# A nanobody against Staphylococcus TRAP

The surface this nanobody covers on TRAP, a signal transduction protein from Staphylococcus, is a helical stretch lying beside β-strands. It offers nonpolar side chains for burial, interspersed with lysines and glutamines that can pair with polar partners.

Target sequence: MFITEVAFSTNKENEDRLYNKAKKNLAELNDNVKGLIDAEVWTKSKADEVEYVIVSKWQEKKDFQTWVARPEHVEEHKEMNKKIKSGESEPSPFKKVLKQYSVVEF

Starting nanobody: QVQLQESGGGLVQPGGSLRLSCAASGSTSELILMGWYRQAPGKQRELVAAITIHMITYYADSVKGRFTISRDNAKNTVYLQMNSLKPEDTAVYYCTAYKLEEMQYYWGQGTQVTVSS

Computed backbone of the complex, before any changes:
């Protein structure tokens, strides 16, 4: 089994945007994704910062890699970058970190 | 950082063939997706074909049966075999790769494909 943590953090003024991003990402994971065992979102508040972590558990690393590499993800990234360059959207205020874990069995 | 270098573009007659190559260099671990987009004059950049590190392929409807994508994971190189080329295939073809560890898409500078009599 394989676990991922995709952590997003931002200042508190942008928390609503981050909440909605995490909600959308969780809904996409709950849409009959091959090899997904479970998913949830964790949150943590710091002084001037808020963090949302999308945690997902997979049968295999390959299943996670296949899901992340989906064409819909490429199209979303391309369209957002185009809007930022044209000034139609502001750059994302989110810092993001991916952590990947294998499950240890004792 | 990943650098992408396209090659194989050029001028070809309708019905002809071209083979595009794109080599990735630099920090090339876990390029879980590699592929090709194209942009014709006055149009938006569109997906042509993509292939995952596990050899799962995706094609635009307009190129199915004519184009074949492949990759060599040992060389971090993606190929696009383009057969039965049409004037509508004329565009700049851009290589892309997604590096999972960085959650980052990388893009090449593009190679011109021109299909004309």
């Amino acid at each position: 089994m394989f676990i991922t943590e995709v952590a997003f953090s931002t200042n508190k003024e942008n928390e609503d945007r981050l909440y909605n991003k995490a909600k959308k990402n969780l809904a996409e994971l709950n849409d009959n994704v091959k090899g997904l065992i479970d998913a949830e979102v964790w949150t943590k508040s710091k002084a001037d910062e808020v963090e949302y972590v999308i945690v997902s558990k997979w049968q295999e690393k390959k299943d996670f890699q296949t899901w992340v590499a989906r064409p819909e993800h490429v199209e979303e990234h391309k369209e957002m970058n185009k809007k930022i360059k044209s000034g139609e959207s502001e750059p994302s205020p989110f810092k993001k970190v991916l952590k990947q874990y294998s499950v240890v069995e004792f | 950082q990943v650098q992408l270098q396209e090659s194989g573009g050029g001028l070809v007659q309708p019905g002809g063939s071209l083979r595009l190559s794109c080599a990735a260099s630099g920090s090339t671990s876990e390029l879980i997706l590699m592929g090709w987009y194209r942009q014709a004059p006055g149009k938006q950049r569109e997906l042509v074909a993509a292939i995952t590190i596990h050899m799962i392929t995706y094609y635009a409807d307009s190129v199915k049966g004519r184009f074949t994508i492949s990759r060599d994971n040992a060389k971090n190189t993606v190929y696009l075999q383009m057969n039965s080329l049409k004037p509508e295939d004329t565009a700049v073809y851009y290589c892309t790769a997604y590096k999972l560890e960085e959650m980052q898409y990388y893009w090449g500078q593009g190679t011109q494909v021109t299909v004309s009599s």

Numbering runs sequentially along each chain and follows no antibody scheme. Every structure and change in binding here is computed, and none is measured.

At the start, the binder's CDR1 and CDR2 loops lie along the target between K61 and P71, and its framework reaches V74, E75 and K78. CDR3 spans the target's helices and its strand residues V6, K96, V97 and L98. Each candidate is made from, and compared with, the best design so far, called the baseline.

## CDR2 and the helical face

Up, down or flat: where does H54K+I56H take binding?

Prediction: Down, by a lot. In the baseline, binder H54 rests against target K62 and hydrogen-bonds to Q65, while binder I56 touches target T66. The candidate cannot be placed reliably. Its new lysine may be repelled by K62, though either substitution could be responsible.

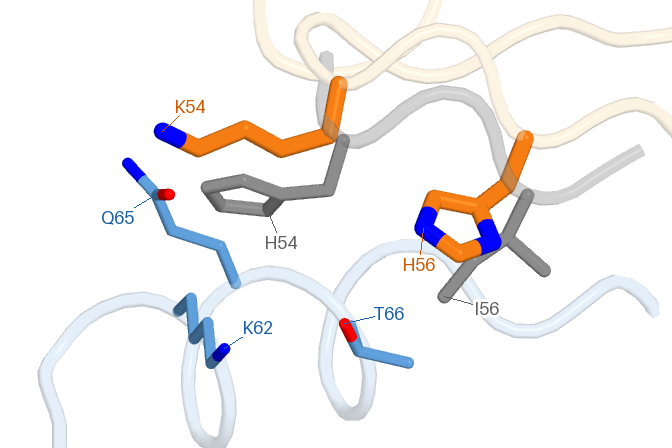
H54K+I56H, with old side chains in gray, new ones in orange, and target K62, Q65 and T66 in blue. Each close-up shows one of several predicted models, with close polar atoms joined by dashes; some don't hold up in repeat predictions, and the text doesn't count them.

## Binder Y105 and the surrounding loops

Does L100S+Y105F bind more strongly than the baseline?

Prediction: No, binding weakens. Binder L100 sits against target F64, V68 and L98, and binder Y105 hydrogen-bonds to target H73 and the V74 backbone. The new pose is uncertain, but serine offers less nonpolar surface and phenylalanine lacks tyrosine's hydroxyl, so both could cost something.

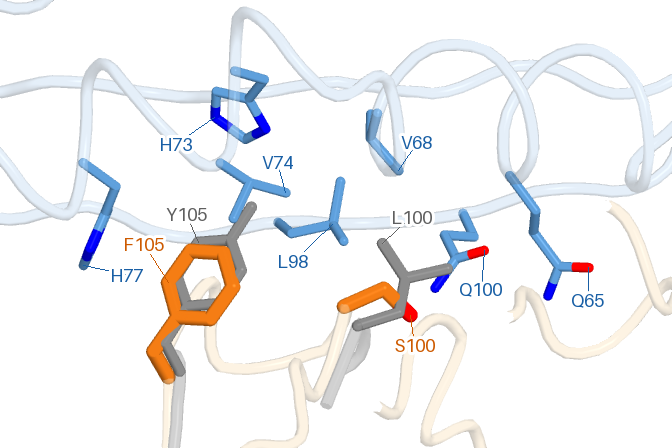
L100S+Y105F among target V68, H73, V74, H77 and L98.

Is the L33H+Y105M version a better binder than the baseline?

Prediction: No, they are on par. Binder M105 gives up the tyrosine's hydrogen bonds and leans on target V74 and K78. Binder H33 keeps leucine's contact with target A69, hydrogen-bonds to its backbone, and reaches P71 and V74. Gains in one loop may offset losses in the other, and neither substitution is kept.

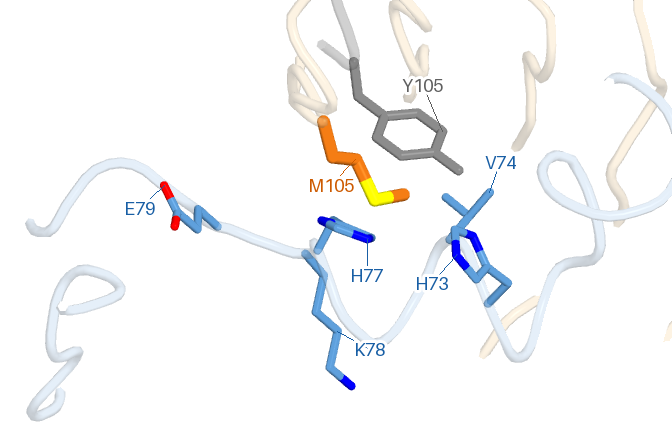
Y105M beside target H73, V74, H77 and K78.

If we introduce I32R+Y105I, should we expect improvement?

Prediction: No, expect a steep decline. Binder I32 lies against target Q65, V68 and A69, a largely nonpolar spot that may accommodate a long, charged arginine poorly. Isoleucine at binder 105 also removes the ring and hydroxyl. Without a dependable pose, both explanations remain inferences.

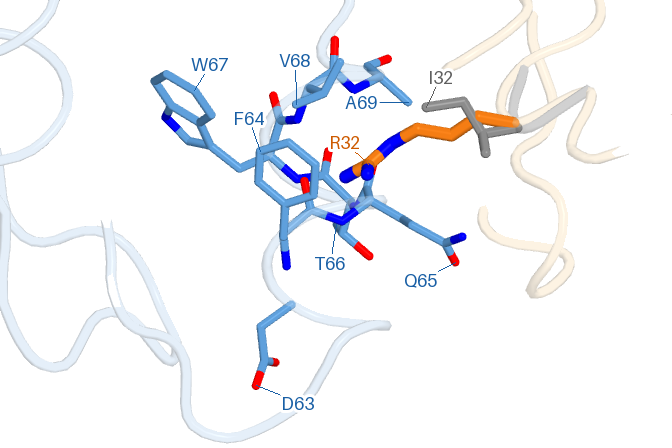
I32R laid onto the baseline pose, near target Q65, V68 and A69.

What verdict describes the effect of H54D+Y105I on binding?

Prediction: Decline. An aspartate at binder 54 might seem a natural partner for target K62, but no trustworthy pose emerges to show that pairing. Its effect cannot be separated from the loss of binder Y105.

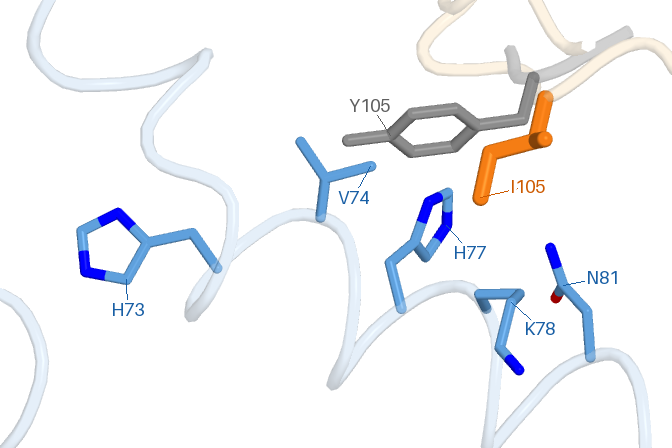
Y105I with target H73, V74, H77 and K78.

How would M103E+Y105D change the interaction with the target?

Prediction: It would weaken it. Both acids form salt bridges, binder E103 with target K96 and binder D105 with target K78. However, methionine's contacts with target V6, V97 and L98 disappear, as do the backbone hydrogen bond to K96 and the tyrosine's hydrogen bonds. Surface charge pairs compete with water and probably fail to repay those losses.

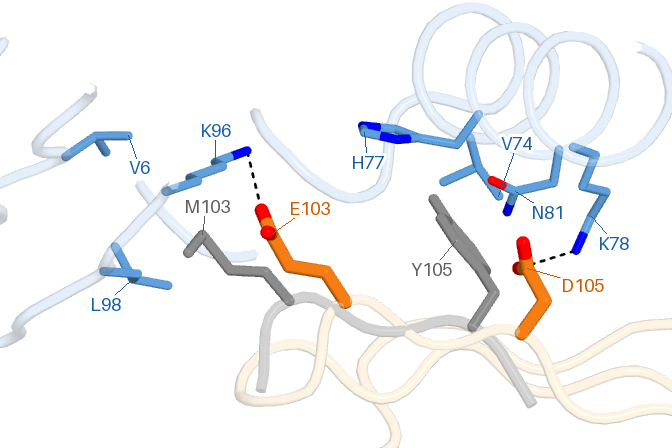
M103E+Y105D with target V6, V74, K78, K96 and L98.

## CDR3 and CDR1 across helices and strands

Does binding go up, go down or stay flat with L100F+E101D?

Prediction: Up, by a wide margin. Binder F100 retains leucine's contacts with target F64, V68 and L98 and extends to K61, Q65 and Q100. Binder D101 only grazes target L98, where E101 had no steady partner. Binder E30 also gains a hydrogen bond to target Q65, while binder Y37 loses one to target E75.

The larger ring plausibly fills the space between helix and strand better, although the pair does not isolate its contribution. Both substitutions enter the baseline.

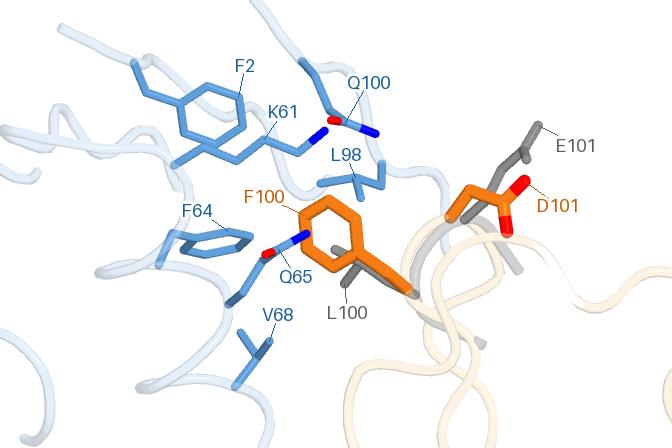
L100F+E101D with target K61, F64, Q65, V68, L98 and Q100.

Does I32P+Y105Q bring stronger binding than this baseline?

Prediction: No, binding weakens greatly. Binder I32 now touches target Q65 and A69, and binder Y105 touches target V74 and H77. The candidate has no reliable placement. Proline may distort CDR1, and flexible, polar glutamine may be a poor replacement for an aromatic face.

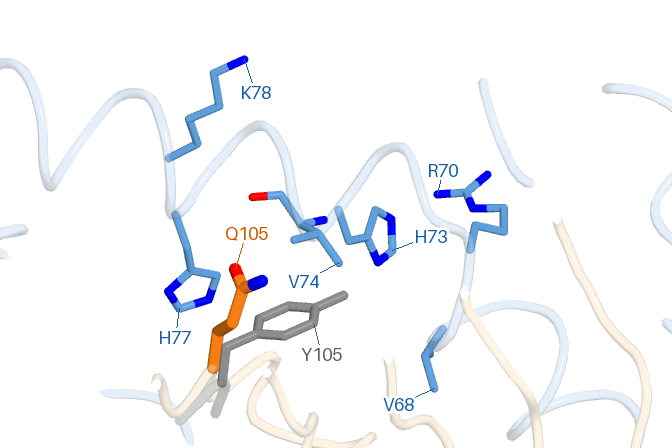
Y105Q laid onto the baseline pose, near target H73, V74 and H77.

Would Y98E+Y105S make a better binder?

Prediction: No, a much poorer one. Binder Y98 only brushes target V68, whereas binder Y105 rests on target V74 and H77. Removing both rings may deprive CDR3 of interface area and internal support, but the modelled arrangement is too uncertain to tell.

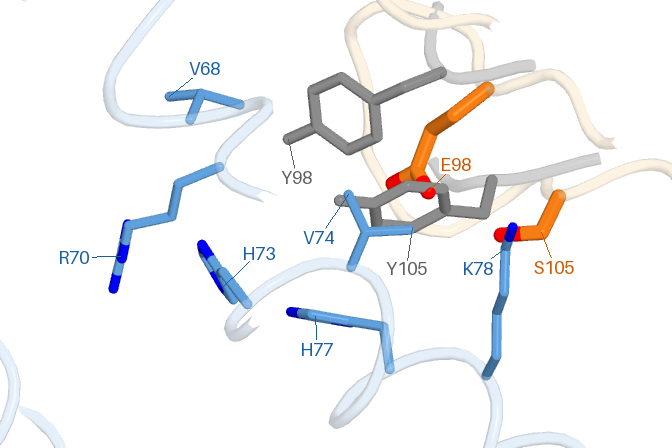
Y98E+Y105S with target V68, H73, V74 and H77.

Should we expect the binder to improve with I32V+Q104E?

Prediction: Yes, improvement is expected. Binder Q104 has no steady target contact, but E104 lies against target K96 and forms a salt bridge with it. The smaller binder V32 keeps target Q65 and lets go of A69. Binder Y98 gains contact with target V68, and binder M103 with target V97.

Unlike M103E, this route to K96 leaves the methionine in place, which may explain the different result. Both substitutions are carried forward.

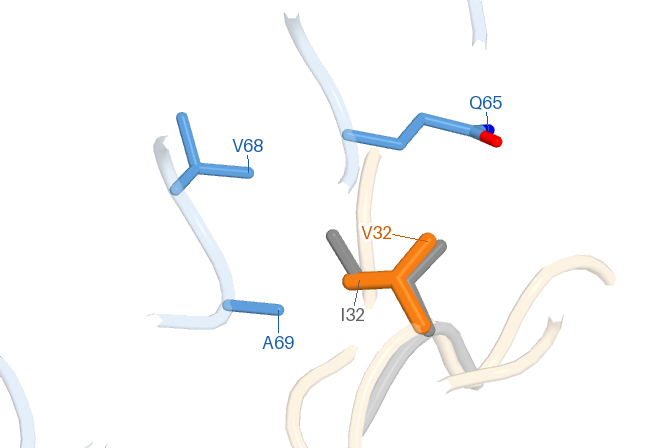
I32V beside target Q65, V68 and A69.

## Binder position 100 and the flanking contacts

What does F100Y+E104Y do to binding?

Prediction: Decline, and a large one. The pose shifts, and binder Y100 retains only target F64, V68 and L98. Binder Y104 trades the salt bridge to target K96 for contact with N81 and a hydrogen bond to K85. These new contacts apparently do not compensate for the old ones.

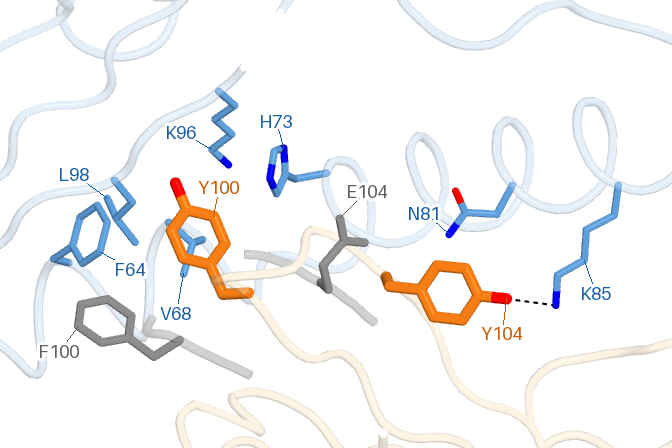
F100Y+E104Y with target F64, V68, N81, K85, K96 and L98.

How would F100L+E104K alter the interaction?

Prediction: It would weaken it sharply. Restoring leucine at binder 100 gives up target K61, Q65 and Q100. Binder K104 finds no steady partner, as is reasonable for a positive charge replacing the acid beside target K96. Lost packing and lost charge pairing probably both contribute.

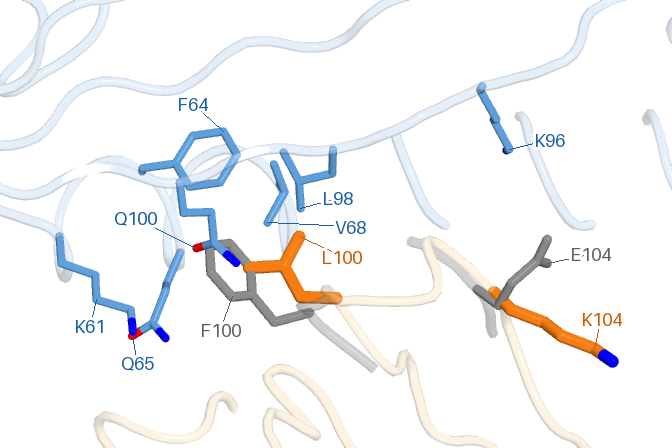
F100L+E104K with target K61, F64, Q65, K96 and Q100.

Up, down or flat for binding with F100K+M103D?

Prediction: Far down. In the baseline, binder F100 and M103 together cover target V6, F64, V68, V97 and L98. No credible pose is found for the candidate. Burying charges against this nonpolar surface would mean stripping away their water with little in return, a likely source of the loss.

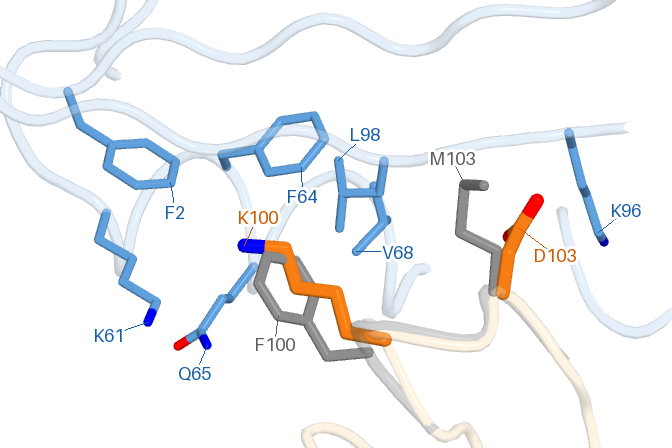
F100K+M103D laid onto the baseline pose, near target F64, V68, K96 and L98.

Does I53W+F100L give stronger binding than the baseline?

Prediction: No, it is much weaker. Binder I53 just skims target Q65, and W53 makes no lasting contact despite its size. Binder L100 again has the smaller footprint, and binder E30 loses its hydrogen bond to target Q65. Since binder E104 is unchanged this time, the case for phenylalanine grows, though tryptophan may carry its own cost.

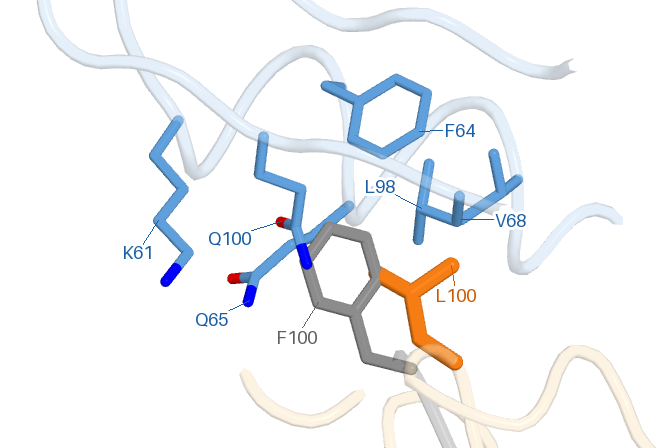
F100L with target K61, F64, Q65, V68, L98 and Q100.

Is the Y58H+E104R candidate a better binder than the baseline?

Prediction: No, it is poorer. Binder H58 still meets target P71, as the tyrosine does, though binder L47 loses touch with that proline. Binder R104 forfeits the salt bridge to target K96 and gains no steady contact. With binder F100 retained, this fits a preference for an acid at 104, without clearing Y58H.

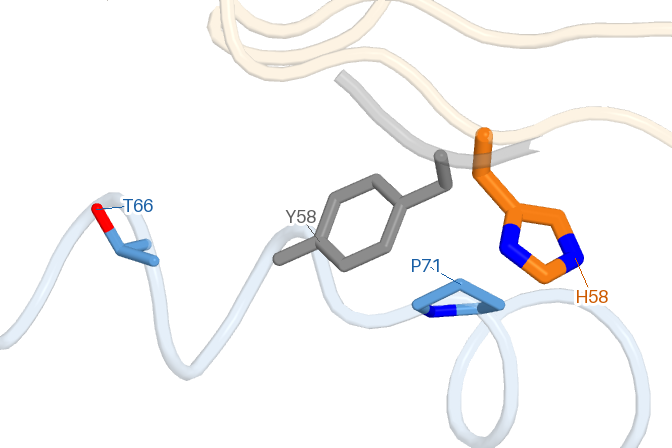
Y58H near target T66 and P71.

If we introduce Y58V+F100Y, should binding improve?

Prediction: No, expect a large decline. Binder V58 still touches target P71, and binder Y100 keeps all of phenylalanine's partners while adding a hydrogen bond to target Q100. The contacts do not explain this result. Burying a hydroxyl or shrinking residue 58 could impose a hidden cost.

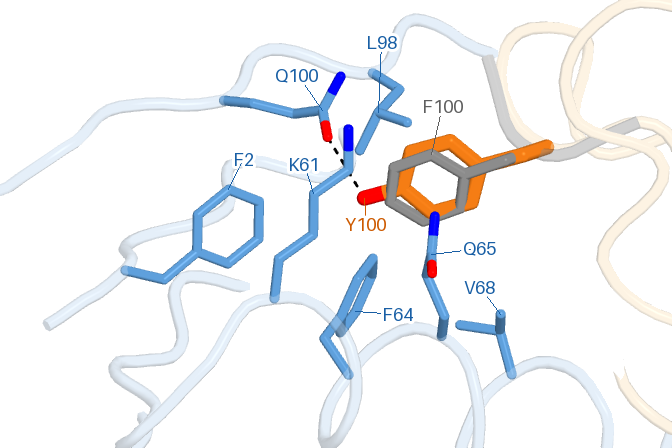
F100Y among target K61, F64, Q65, V68, L98 and Q100.

## CDR1 and the edge near target K61

Which word sums up the effect of E30N+H54W on binding?

Prediction: Decline, a severe one. Binder E30 forms a salt bridge with target K61 and a hydrogen bond with Q65, and neutral N30 holds neither. Binder W54 lies against target K62 and Q65 but lacks histidine's hydrogen bond. Extra bulk seems a poor exchange for these polar links.

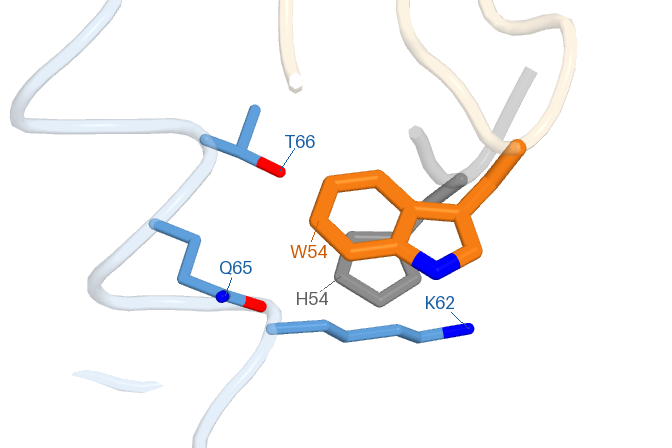
H54W beside target K62, Q65 and T66.

How would E30I+D101S affect the interaction with the target?

Prediction: It would weaken it greatly. Isoleucine cannot reproduce binder E30's bonds to target K61 and Q65, while binder D101 has only a glancing contact with target L98 to lose. That makes position 30 the likelier cause, but the pose is unresolved and D101 could help shape CDR3.

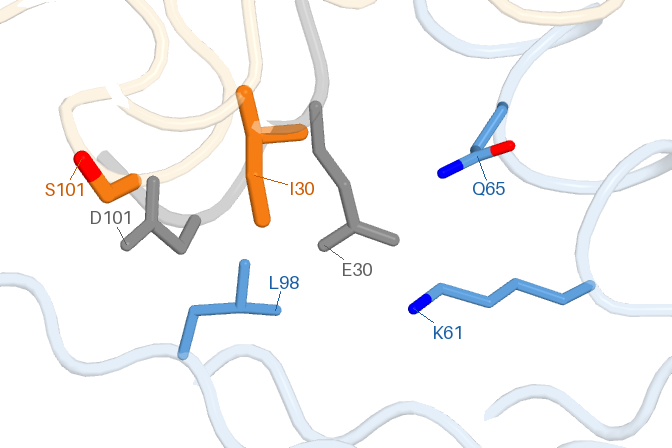
E30I+D101S with target K61, Q65 and L98.

Is binding up, down or flat with E30G+T52Y?

Prediction: Down, steeply. Binder T52 scarcely reaches target A69, whereas Y52 settles against T66 and A69 and hydrogen-bonds to the T66 backbone. Binder G30, however, loses the links to target K61 and Q65. The missing glutamate is again a plausible cause, perhaps compounded by glycine's flexibility.

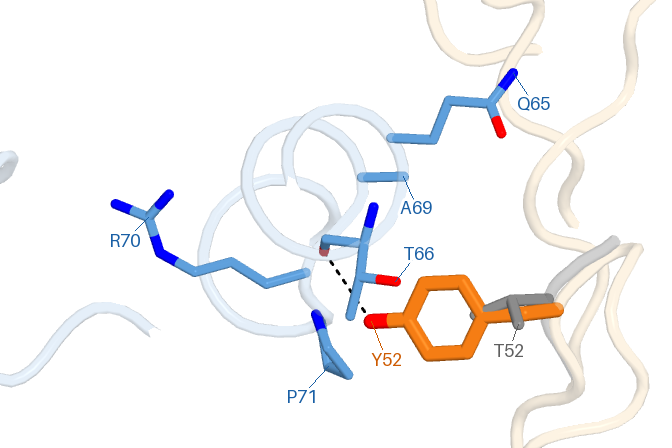
T52Y with target Q65, T66, A69 and P71.

## The whole interface

The best design overall carries I32V+L100F+E101D+Q104E. It is predicted to bind far better than the starting nanobody, with moderate confidence in the modelled interface.

Final nanobody: QVQLQESGGGLVQPGGSLRLSCAASGSTSELVLMGWYRQAPGKQRELVAAITIHMITYYADSVKGRFTISRDNAKNTVYLQMNSLKPEDTAVYYCTAYKFDEMEYYWGQGTQVTVSS

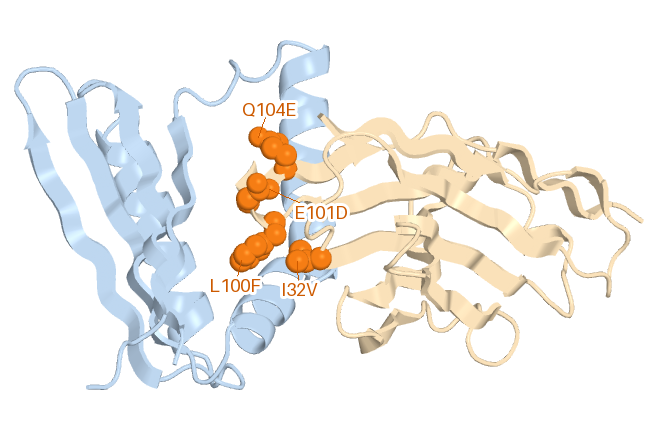
The final complex, with the target in pale blue, the binder in pale orange, and the side chains of I32V+L100F+E101D+Q104E as orange spheres.

What does this target want from a binder? Because substitutions come in pairs throughout, preferences at single positions are inferred. At the centre, the predictions favor nonpolar side chains: phenylalanine at binder 100 against target F64, V68 and L98, and methionine at binder 103 along the strands. At the edges, they favor acids facing lysines, binder E30 with target K61 and binder E104 with target K96.

Along the helices, they favor keeping binder H54 for its hydrogen bond to target Q65, binder Y58 against target P71, and binder Y105 against target V74 and H77, although methionine at 105 is tolerated alongside L33H. A compact nonpolar residue appears to suit binder 32.

They disfavor smaller or more polar residues at binder 100, acids at 103, positive charges at 104, and removal of the glutamate at 30. Above all, they favor adding salt bridges and hydrogen bonds where the existing nonpolar packing can stay intact.